Interviewer: What is the target?

Designer: It is bL21, a large ribosomal subunit protein from an unclassified Candidatus Omnitrophota bacterium. The site lies mostly on beta strands, and the binder is a nanobody. Every structure and outcome here is computed, with nothing measured in a lab.

Interviewer: The target sequence is: MFAIIQTGGKQYKVKPGDELQIERISHGKSKSLKLDRVLLYSKDGEFQTGSPFLKGAYCEAEVLSQVQGPKVISFKYIRRKKSATKIGHRQKYLKVKIKTIHTS

The starting nanobody is: EVQLLESGGGEVQPGGSLRLSCAASGFTDGDSIDSWYRQAPGKQREWVSVIDKGGYTSYAESVKGRFTISRDNAKNTLYLQMSSLRAEDTAVYYCAKRVFRGIRANLYWGQGTLVTVKP

In silico complex, binder last:
């Protein structure tokens, strides 16, 4: 049994008990997430697929921690002045544990 | 570089048959789920059929009993045998390959092949 979910523009193959890092999404002070963008669900060799998402399907996950990715440096070049502007960025992620996968 | 290329589309009368092919190249061996989707004019792309690594198949209710998905692993080619075609089957048909790399999945699409069912 597994599901394919989409979050942060990426797709993940998940089952209960799995731990994964996803791009940060708002969760307030709750340690629980509802990941409702379920693209595909498979159980006992049967498949359910959405158009694009399965209605009524969702994945419950527990937020374990917030993790910061590597620093990415971008440059903005202004041709007339022959100068560059340095912009630093660090992507934030959540480490989550998949608890249960619900289908309608 | 990975590529999926569909072929076999065309015009057919209601009740007719077509066999679509999807040649895959540039993919490494590994776990994947192969699918057919279709998109009728003015509608969202919808799932049609799926086949997994072990050969298990599943179909959308609207095509069950009429369409058969199959795969030739030696040729890296996915097939959709369509029979008893109806006007509602008119669409661009896309093959898709969802490749697993650990827990990550990546979805790749072909360019599509047009199937037209004319009265």
């Amino acid at each position: 049994m597994f599901a394919i979910i989409q979050t942060g523009g990426k797709q993940y193959k998940v089952k209960p008990g799995d731990e994964l890092q996803i791009e940060r999404i708002s969760h307030g002070k709750s340690k629980s997430l509802k990941l409702d963008r379920v693209l595909l669900y498979s159980k006992d060799g049967e498949f359910q697929t959405g158009s694009p998402f399965l209605k009524g399907a969702y994945c419950e996950a527990e937020v374990l921690s917030q993790v910061q990715g590597p620093k990415v440096i971008s440059f903005k070049y202004i041709r007339r002045k022959k100068s560059a502007t340095k912009i630093g960025h660090r992507q934030k992620y959540l480490k989550v544990k998949i608890k249960t996968i619900h289908t309608s | 570089e990975v590529q999926l290329l569909e072929s076999g589309g065309g015009e057919v009368q209601p009740g007719g048959s077509l066999r679509l092919s999807c040649a895959a190249s540039g993919f490494t061996d590994g776990d994947s789920i192969d699918s057919w989707y279709r998109q009728a004019p003015g509608k969202q792309r919808e799932w049609v059929s799926v086949i997994d690594k072990g050969g298990y198949t599943s179909y959308a209710e609207s095509v069950k009993g009429r369409f058969t998905i199959s795969r030739d692993n030696a040729k890296n080619t996915l097939y959709l045998q369509m029979s008893s075609l109806r006007a509602e089957d008119t669409a661009v048909y896309y093959c898709a390959k969802r490749v697993f790399r650990g827990i990550r999945a990546n979805l790749y699409w072909g360019q599509g092949t047009l199937v037209t069912v004319k009265p």

Numbering runs sequentially along each chain, not by an antibody scheme. After Arg98His in CDR3, how well does the nanobody bind?

Designer: About as well as before, by prediction. Histidine still rests against target Ile4 but loses arginine's hydrogen bond to Gln11, while binder Arg45 gains a backbone hydrogen bond to target Ser51. The starting design remains the baseline, the best so far, on which each mutant is built.

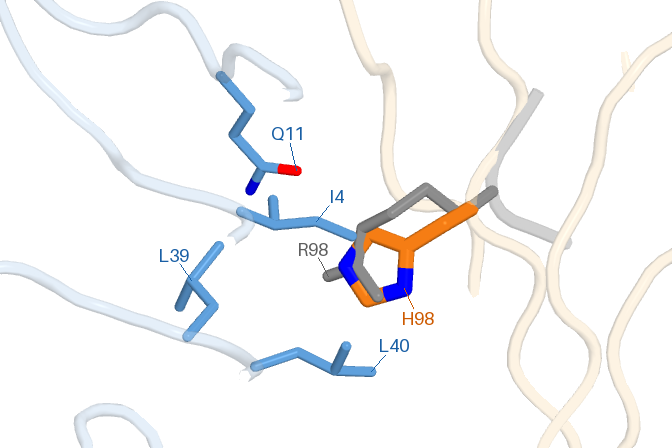
Arg98His near target Ile4, Gln11 and Leu39, with the old side chain gray, the new one orange and target residues blue. Throughout, dashed lines are the polar contacts of just the one model drawn; the text goes by what most predictions agree on, which may be fewer bonds.

Interviewer: Does Tyr56Gln in CDR2 help or hurt?

Designer: It is predicted to help, and joins the baseline. Both side chains lie against Gly45 in a target loop, so the contacts don't explain the gain.

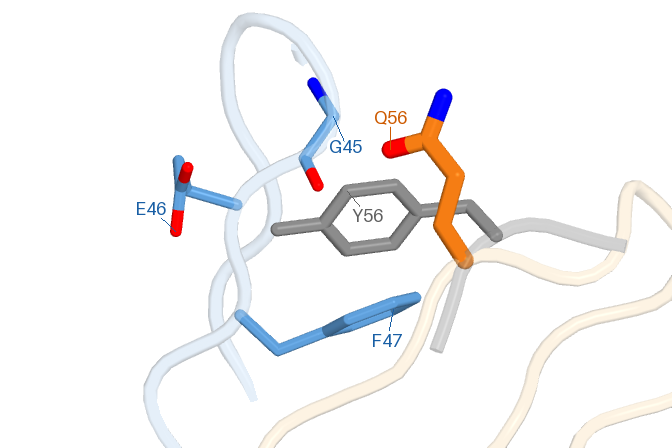
Tyr56Gln beside target Gly45, Glu46 and Phe47.

Interviewer: Does Arg104Pro in CDR3 make the association less stable?

Designer: Yes, far less stable in the prediction. Arginine lies along target Lys10 and Tyr12, whereas the mutant cannot be placed reliably. Its neighbours pair with the backbone of a target strand, and proline may distort that stretch.

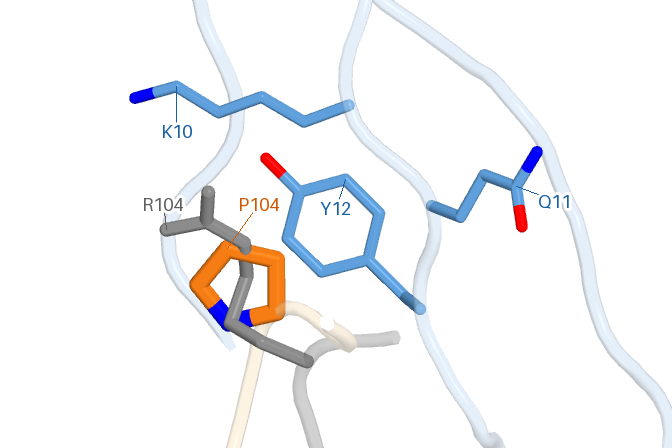
Arg104Pro with target Lys10, Gln11 and Tyr12.

Interviewer: How is binding after Ile103Tyr, next door?

Designer: Predicted to be better, so tyrosine is carried forward. It keeps isoleucine's backbone hydrogen bond with target Lys13 and its contact with Leu20, but drops the one with Tyr12. Those contacts leave the gain unexplained.

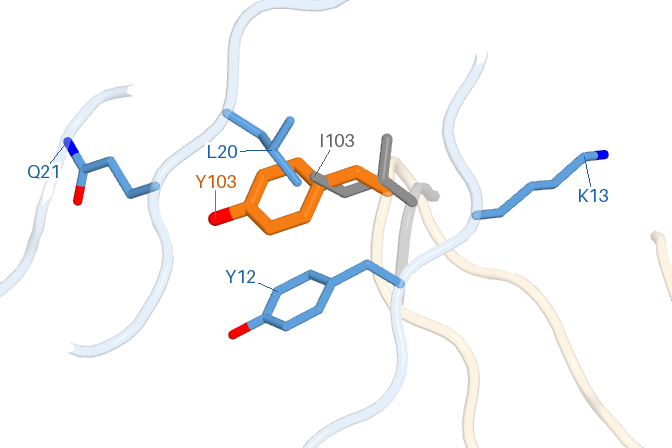
Ile103Tyr among target Tyr12, Lys13 and Leu20.

Interviewer: Does Tyr103Val help or hurt?

Designer: It hurts predicted binding. The backbone bond with target Lys13 survives, but the contact with Leu20 goes. Valine is probably too short to reach that hydrophobic side chain.

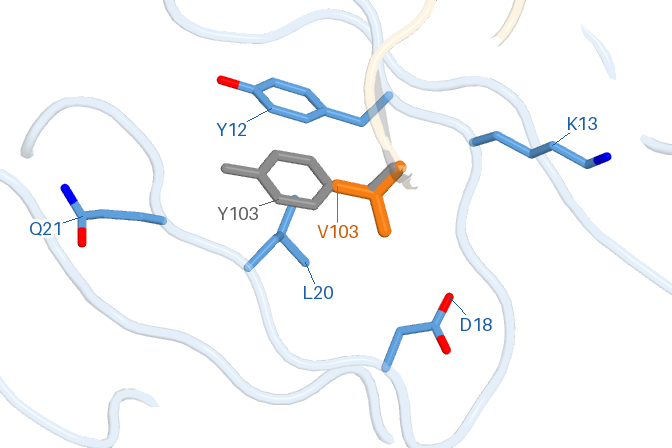
Tyr103Val near target Lys13, Asp18 and Leu20.

Interviewer: Does Tyr103Pro destabilize the complex?

Designer: Yes, the modelled association is less stable. Target Leu20 is again lost, although binder Gln56 gains a hydrogen bond to the backbone of target Gly45. The bond with target Lys13 persists, presumably through proline's carbonyl, since proline has no amide hydrogen to donate.

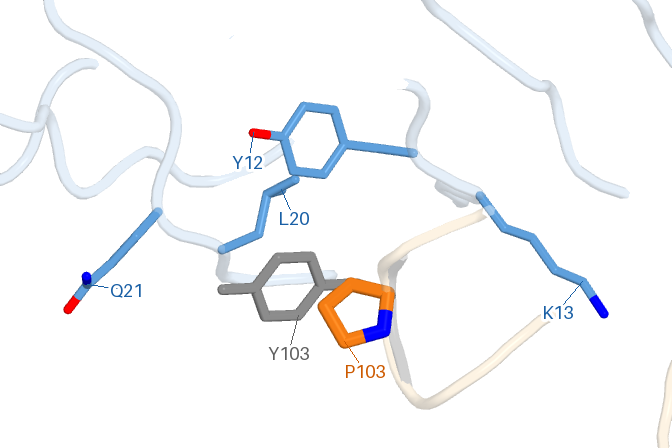
Tyr103Pro beside target Tyr12, Lys13 and Leu20.

Interviewer: How well does the CDR3 mutant Arg104Pro/Leu107Gln bind?

Designer: Far less well than the baseline, by prediction. Beforehand, Arg104 meets target Lys10 and Tyr12, and Leu107 only grazes target Gln11; afterwards, no dependable arrangement emerges. Proline alone has that effect in the earlier mutant, so it is the likely cause.

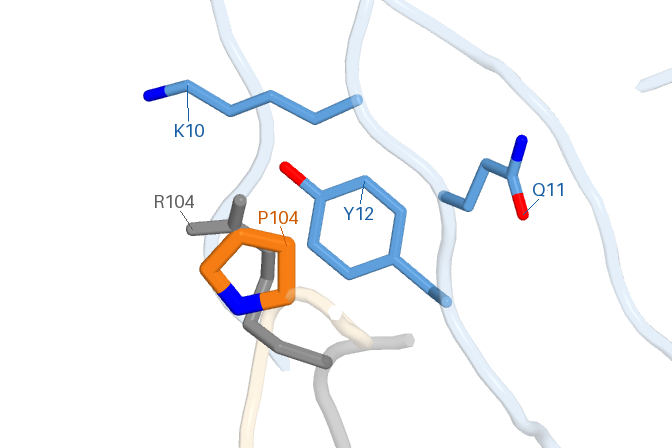
The Arg104Pro edit near target Lys10, Gln11 and Tyr12.

Interviewer: Is Ser58Ile in CDR2 a help or a hindrance?

Designer: Neither, in the prediction, so serine stays. Isoleucine extends the contact from target Phe47 to Gln48 and Thr49, and binder Trp47 gains a hydrogen bond to target Ser51. Touching more of the target need not improve a design.

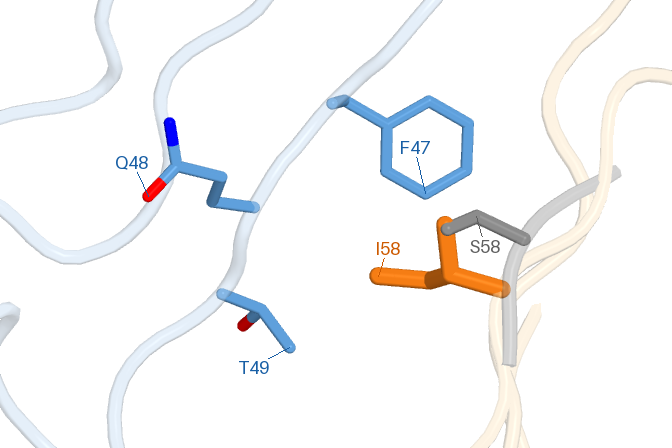
Ser58Ile alongside target Phe47, Gln48 and Thr49.

Interviewer: Does Arg98Asn/Ala105Gly in CDR3 weaken the association?

Designer: Yes, the computed loss is large. Asn98 only brushes target Ile4 and Gln11, losing arginine's packing and hydrogen bond. Gly105 keeps the backbone bond with target Gln11 but lacks alanine's methyl to press against it. Binder Tyr103 gains a hydrogen bond to the backbone of target Gln21, apparently too little to compensate. Either edit, or both, could be responsible.

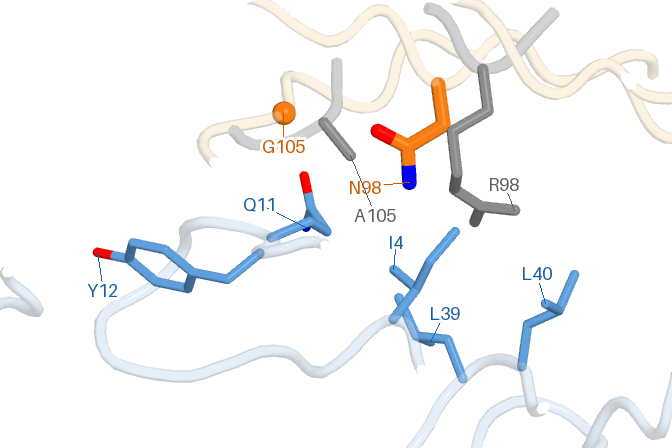
Arg98Asn/Ala105Gly with target Ile4, Gln11 and Tyr12.

Interviewer: After Arg98Trp, how well does the nanobody bind?

Designer: Better, the prediction says, and Trp98 enters the baseline. It keeps target Ile4, trades the hydrogen bond to Gln11 for packing, and reaches Leu39. The broad indole ring probably covers this largely hydrophobic patch better. Elsewhere, binder Ala105 now touches target Tyr12, and binder Arg104 sits close to target Lys10, another positive charge.

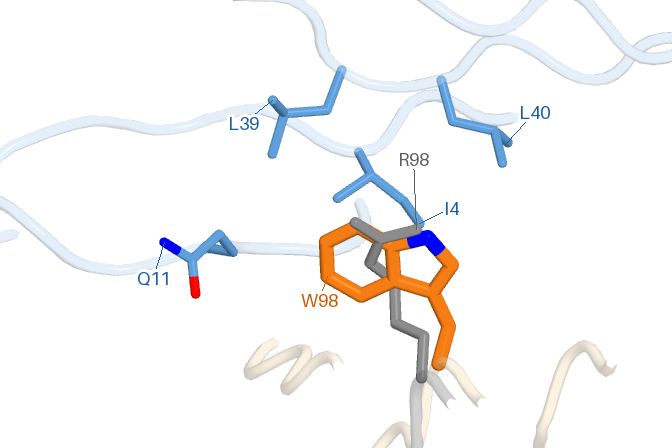
Arg98Trp facing target Ile4, Gln11 and Leu39.

Interviewer: Does Asp31Glu/Tyr103Pro help or hurt?

Designer: It is expected to hurt. In CDR1, either acid forms a salt bridge with target Lys13. In this baseline, Tyr103 lies across target Asp18, Glu19 and Leu20 and hydrogen-bonds to the Glu19 backbone. Proline retains only the backbone bond with Lys13 and, given its earlier result alone, probably explains the decline.

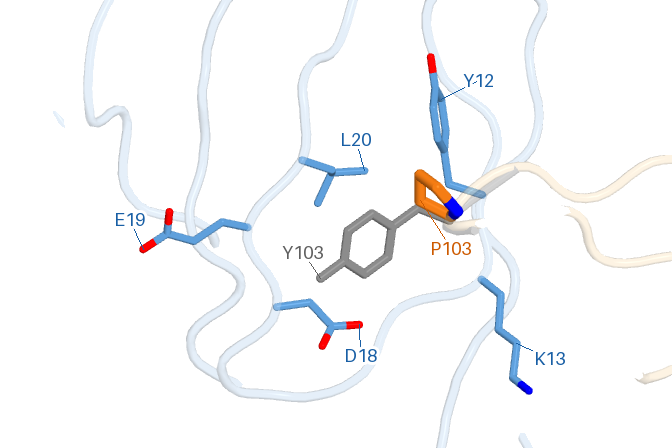
The Tyr103Pro edit near target Lys13, Asp18, Glu19 and Leu20.

Interviewer: Is the complex less stable with Trp98His?

Designer: Yes, predicted stability falls. Histidine touches target Ile4 and hydrogen-bonds to Gln11, but misses Leu39. That suggests nonpolar coverage is worth more here than the hydrogen bond.

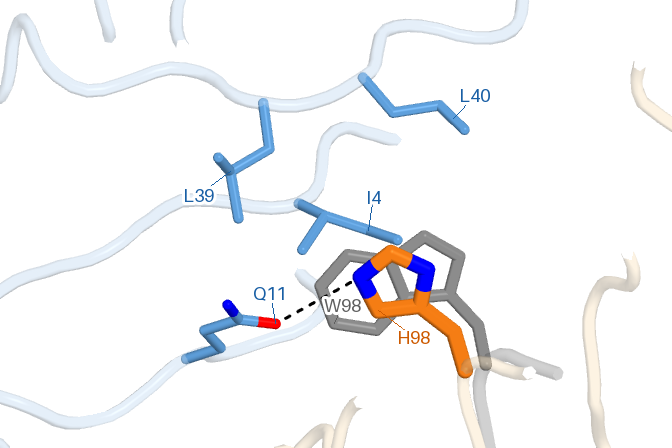
Trp98His with target Ile4, Gln11 and Leu39.

Interviewer: How does binding fare with Tyr103Thr/Arg104Thr?

Designer: It is predicted to weaken. Thr103 holds the backbone bond with target Lys13 but gives up Asp18 through Leu20. Thr104 loses target Lys10 and Tyr12 and merely skims Gln11. Lost packing seems to outweigh any relief of charge repulsion, though the two edits can't be separated.

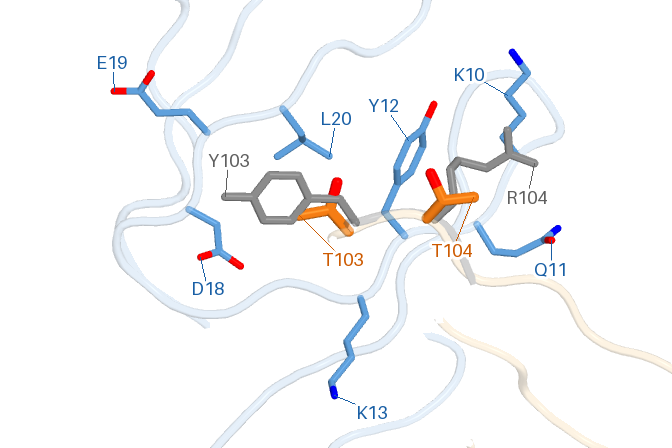
Tyr103Thr/Arg104Thr near target Lys10, Tyr12, Lys13 and Leu20.

Interviewer: Does Ser58Gly help or hurt?

Designer: Neither, as modelled, and the baseline stands. Serine rests on target Phe47, which glycine scarcely reaches. With isoleucine also neutral, this side chain appears to matter little.

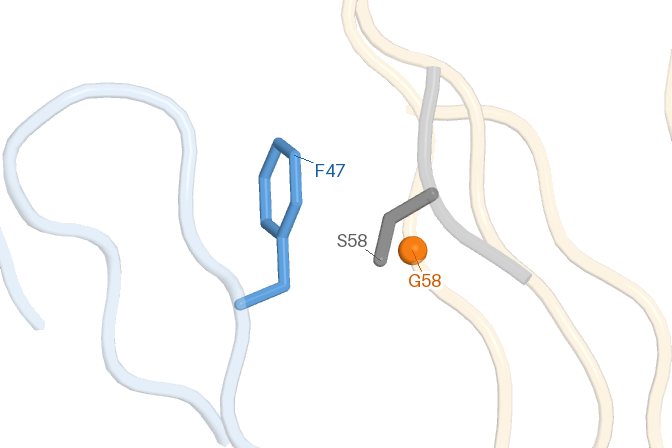
Ser58Gly beside target Phe47.

Interviewer: Does Ala105Tyr make the association less stable?

Designer: Yes, much less, by prediction. Alanine pairs with the backbone of target Gln11 and tucks against Gln11 and Tyr12. With tyrosine, the nanobody has no trustworthy placement, probably because the ring cannot fit where the backbones run so close.

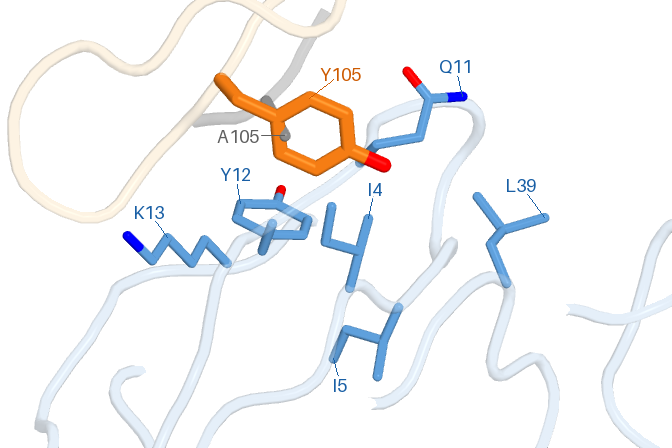
Ala105Tyr among target Ile4, Gln11, Tyr12 and Leu39.

Interviewer: How well does Ile33Leu/Gln56Asn bind?

Designer: Predicted binding improves, and both edits join the baseline. In CDR1, residue 33 moves from target Phe2 to Leu40 and Phe47, which may suit leucine's shape. Asn56 stays against target Gly45, and binder Ser58 gains a hydrogen bond to the backbone of target Phe47. Neither edit appears alone, so the credit belongs to the pair.

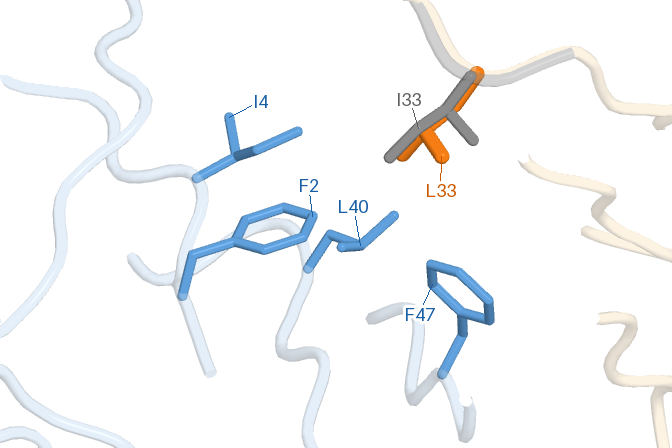
The Ile33Leu edit with target Phe2, Leu40 and Phe47.

Interviewer: Does Ala105His help or hurt?

Designer: It hurts predicted binding badly. Where alanine has its backbone bond to target Gln11 and nestles against Gln11 and Tyr12, histidine yields no reliable complex. As with tyrosine, crowding is the likely reason.

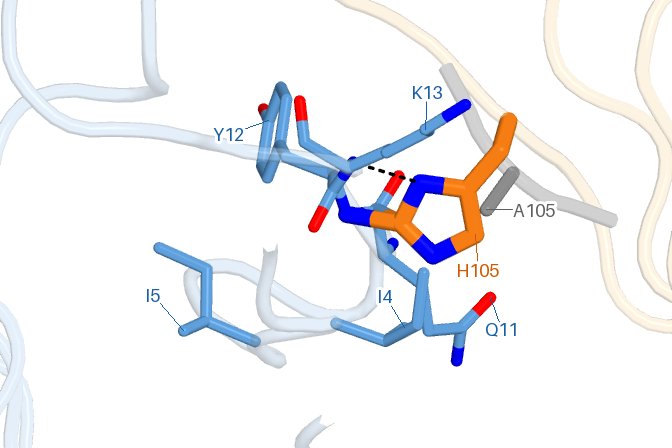
Ala105His near target Ile4, Gln11 and Tyr12.

Interviewer: Which design comes out best overall?

Designer: The one carrying Ile33Leu/Tyr56Asn/Arg98Trp/Ile103Tyr. It is predicted to bind far better than the start, with a confidently modelled interface.

Its sequence is: EVQLLESGGGEVQPGGSLRLSCAASGFTDGDSLDSWYRQAPGKQREWVSVIDKGGNTSYAESVKGRFTISRDNAKNTLYLQMSSLRAEDTAVYYCAKWVFRGYRANLYWGQGTLVTVKP

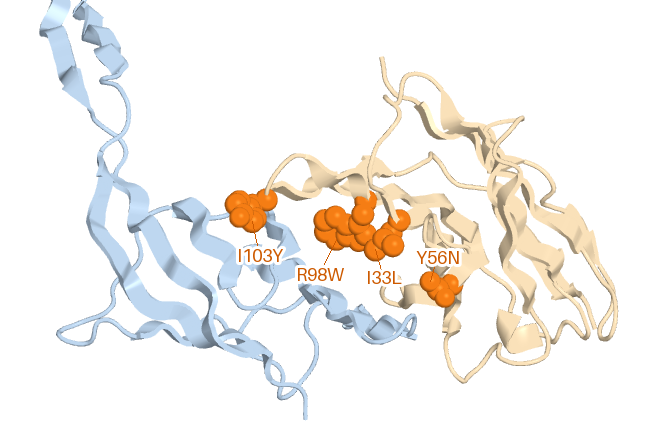
The whole final complex, with the target pale blue, the binder pale orange and side chains that differ from the start as orange spheres.

Interviewer: What does this target want from a binder?

Designer: The predictions favor a CDR3 that pairs backbone to backbone with target Lys13 and Gln11, through positions 103 and 105. Around that pairing they favor large aromatics: tryptophan at 98 over target Ile4 and Leu39, and tyrosine at 103 reaching target Leu20. Position 105 suits a small alanine, and 104 accommodates arginine despite the nearby positive charge.

Leu33 and Asn56 are favored as a pair, while position 58 is tolerant. Binder Asp31 forms a salt bridge with target Lys13. Other contacts are never varied: binder Phe100 on target Ile4 and Lys13, binder Val50 and Asp52 on target Phe47, and framework Trp47 on target Thr49.

The predictions disfavor short side chains at 103 and, most strongly, proline at 104, a bulky ring at 105, or shrinking 98 and 105 together.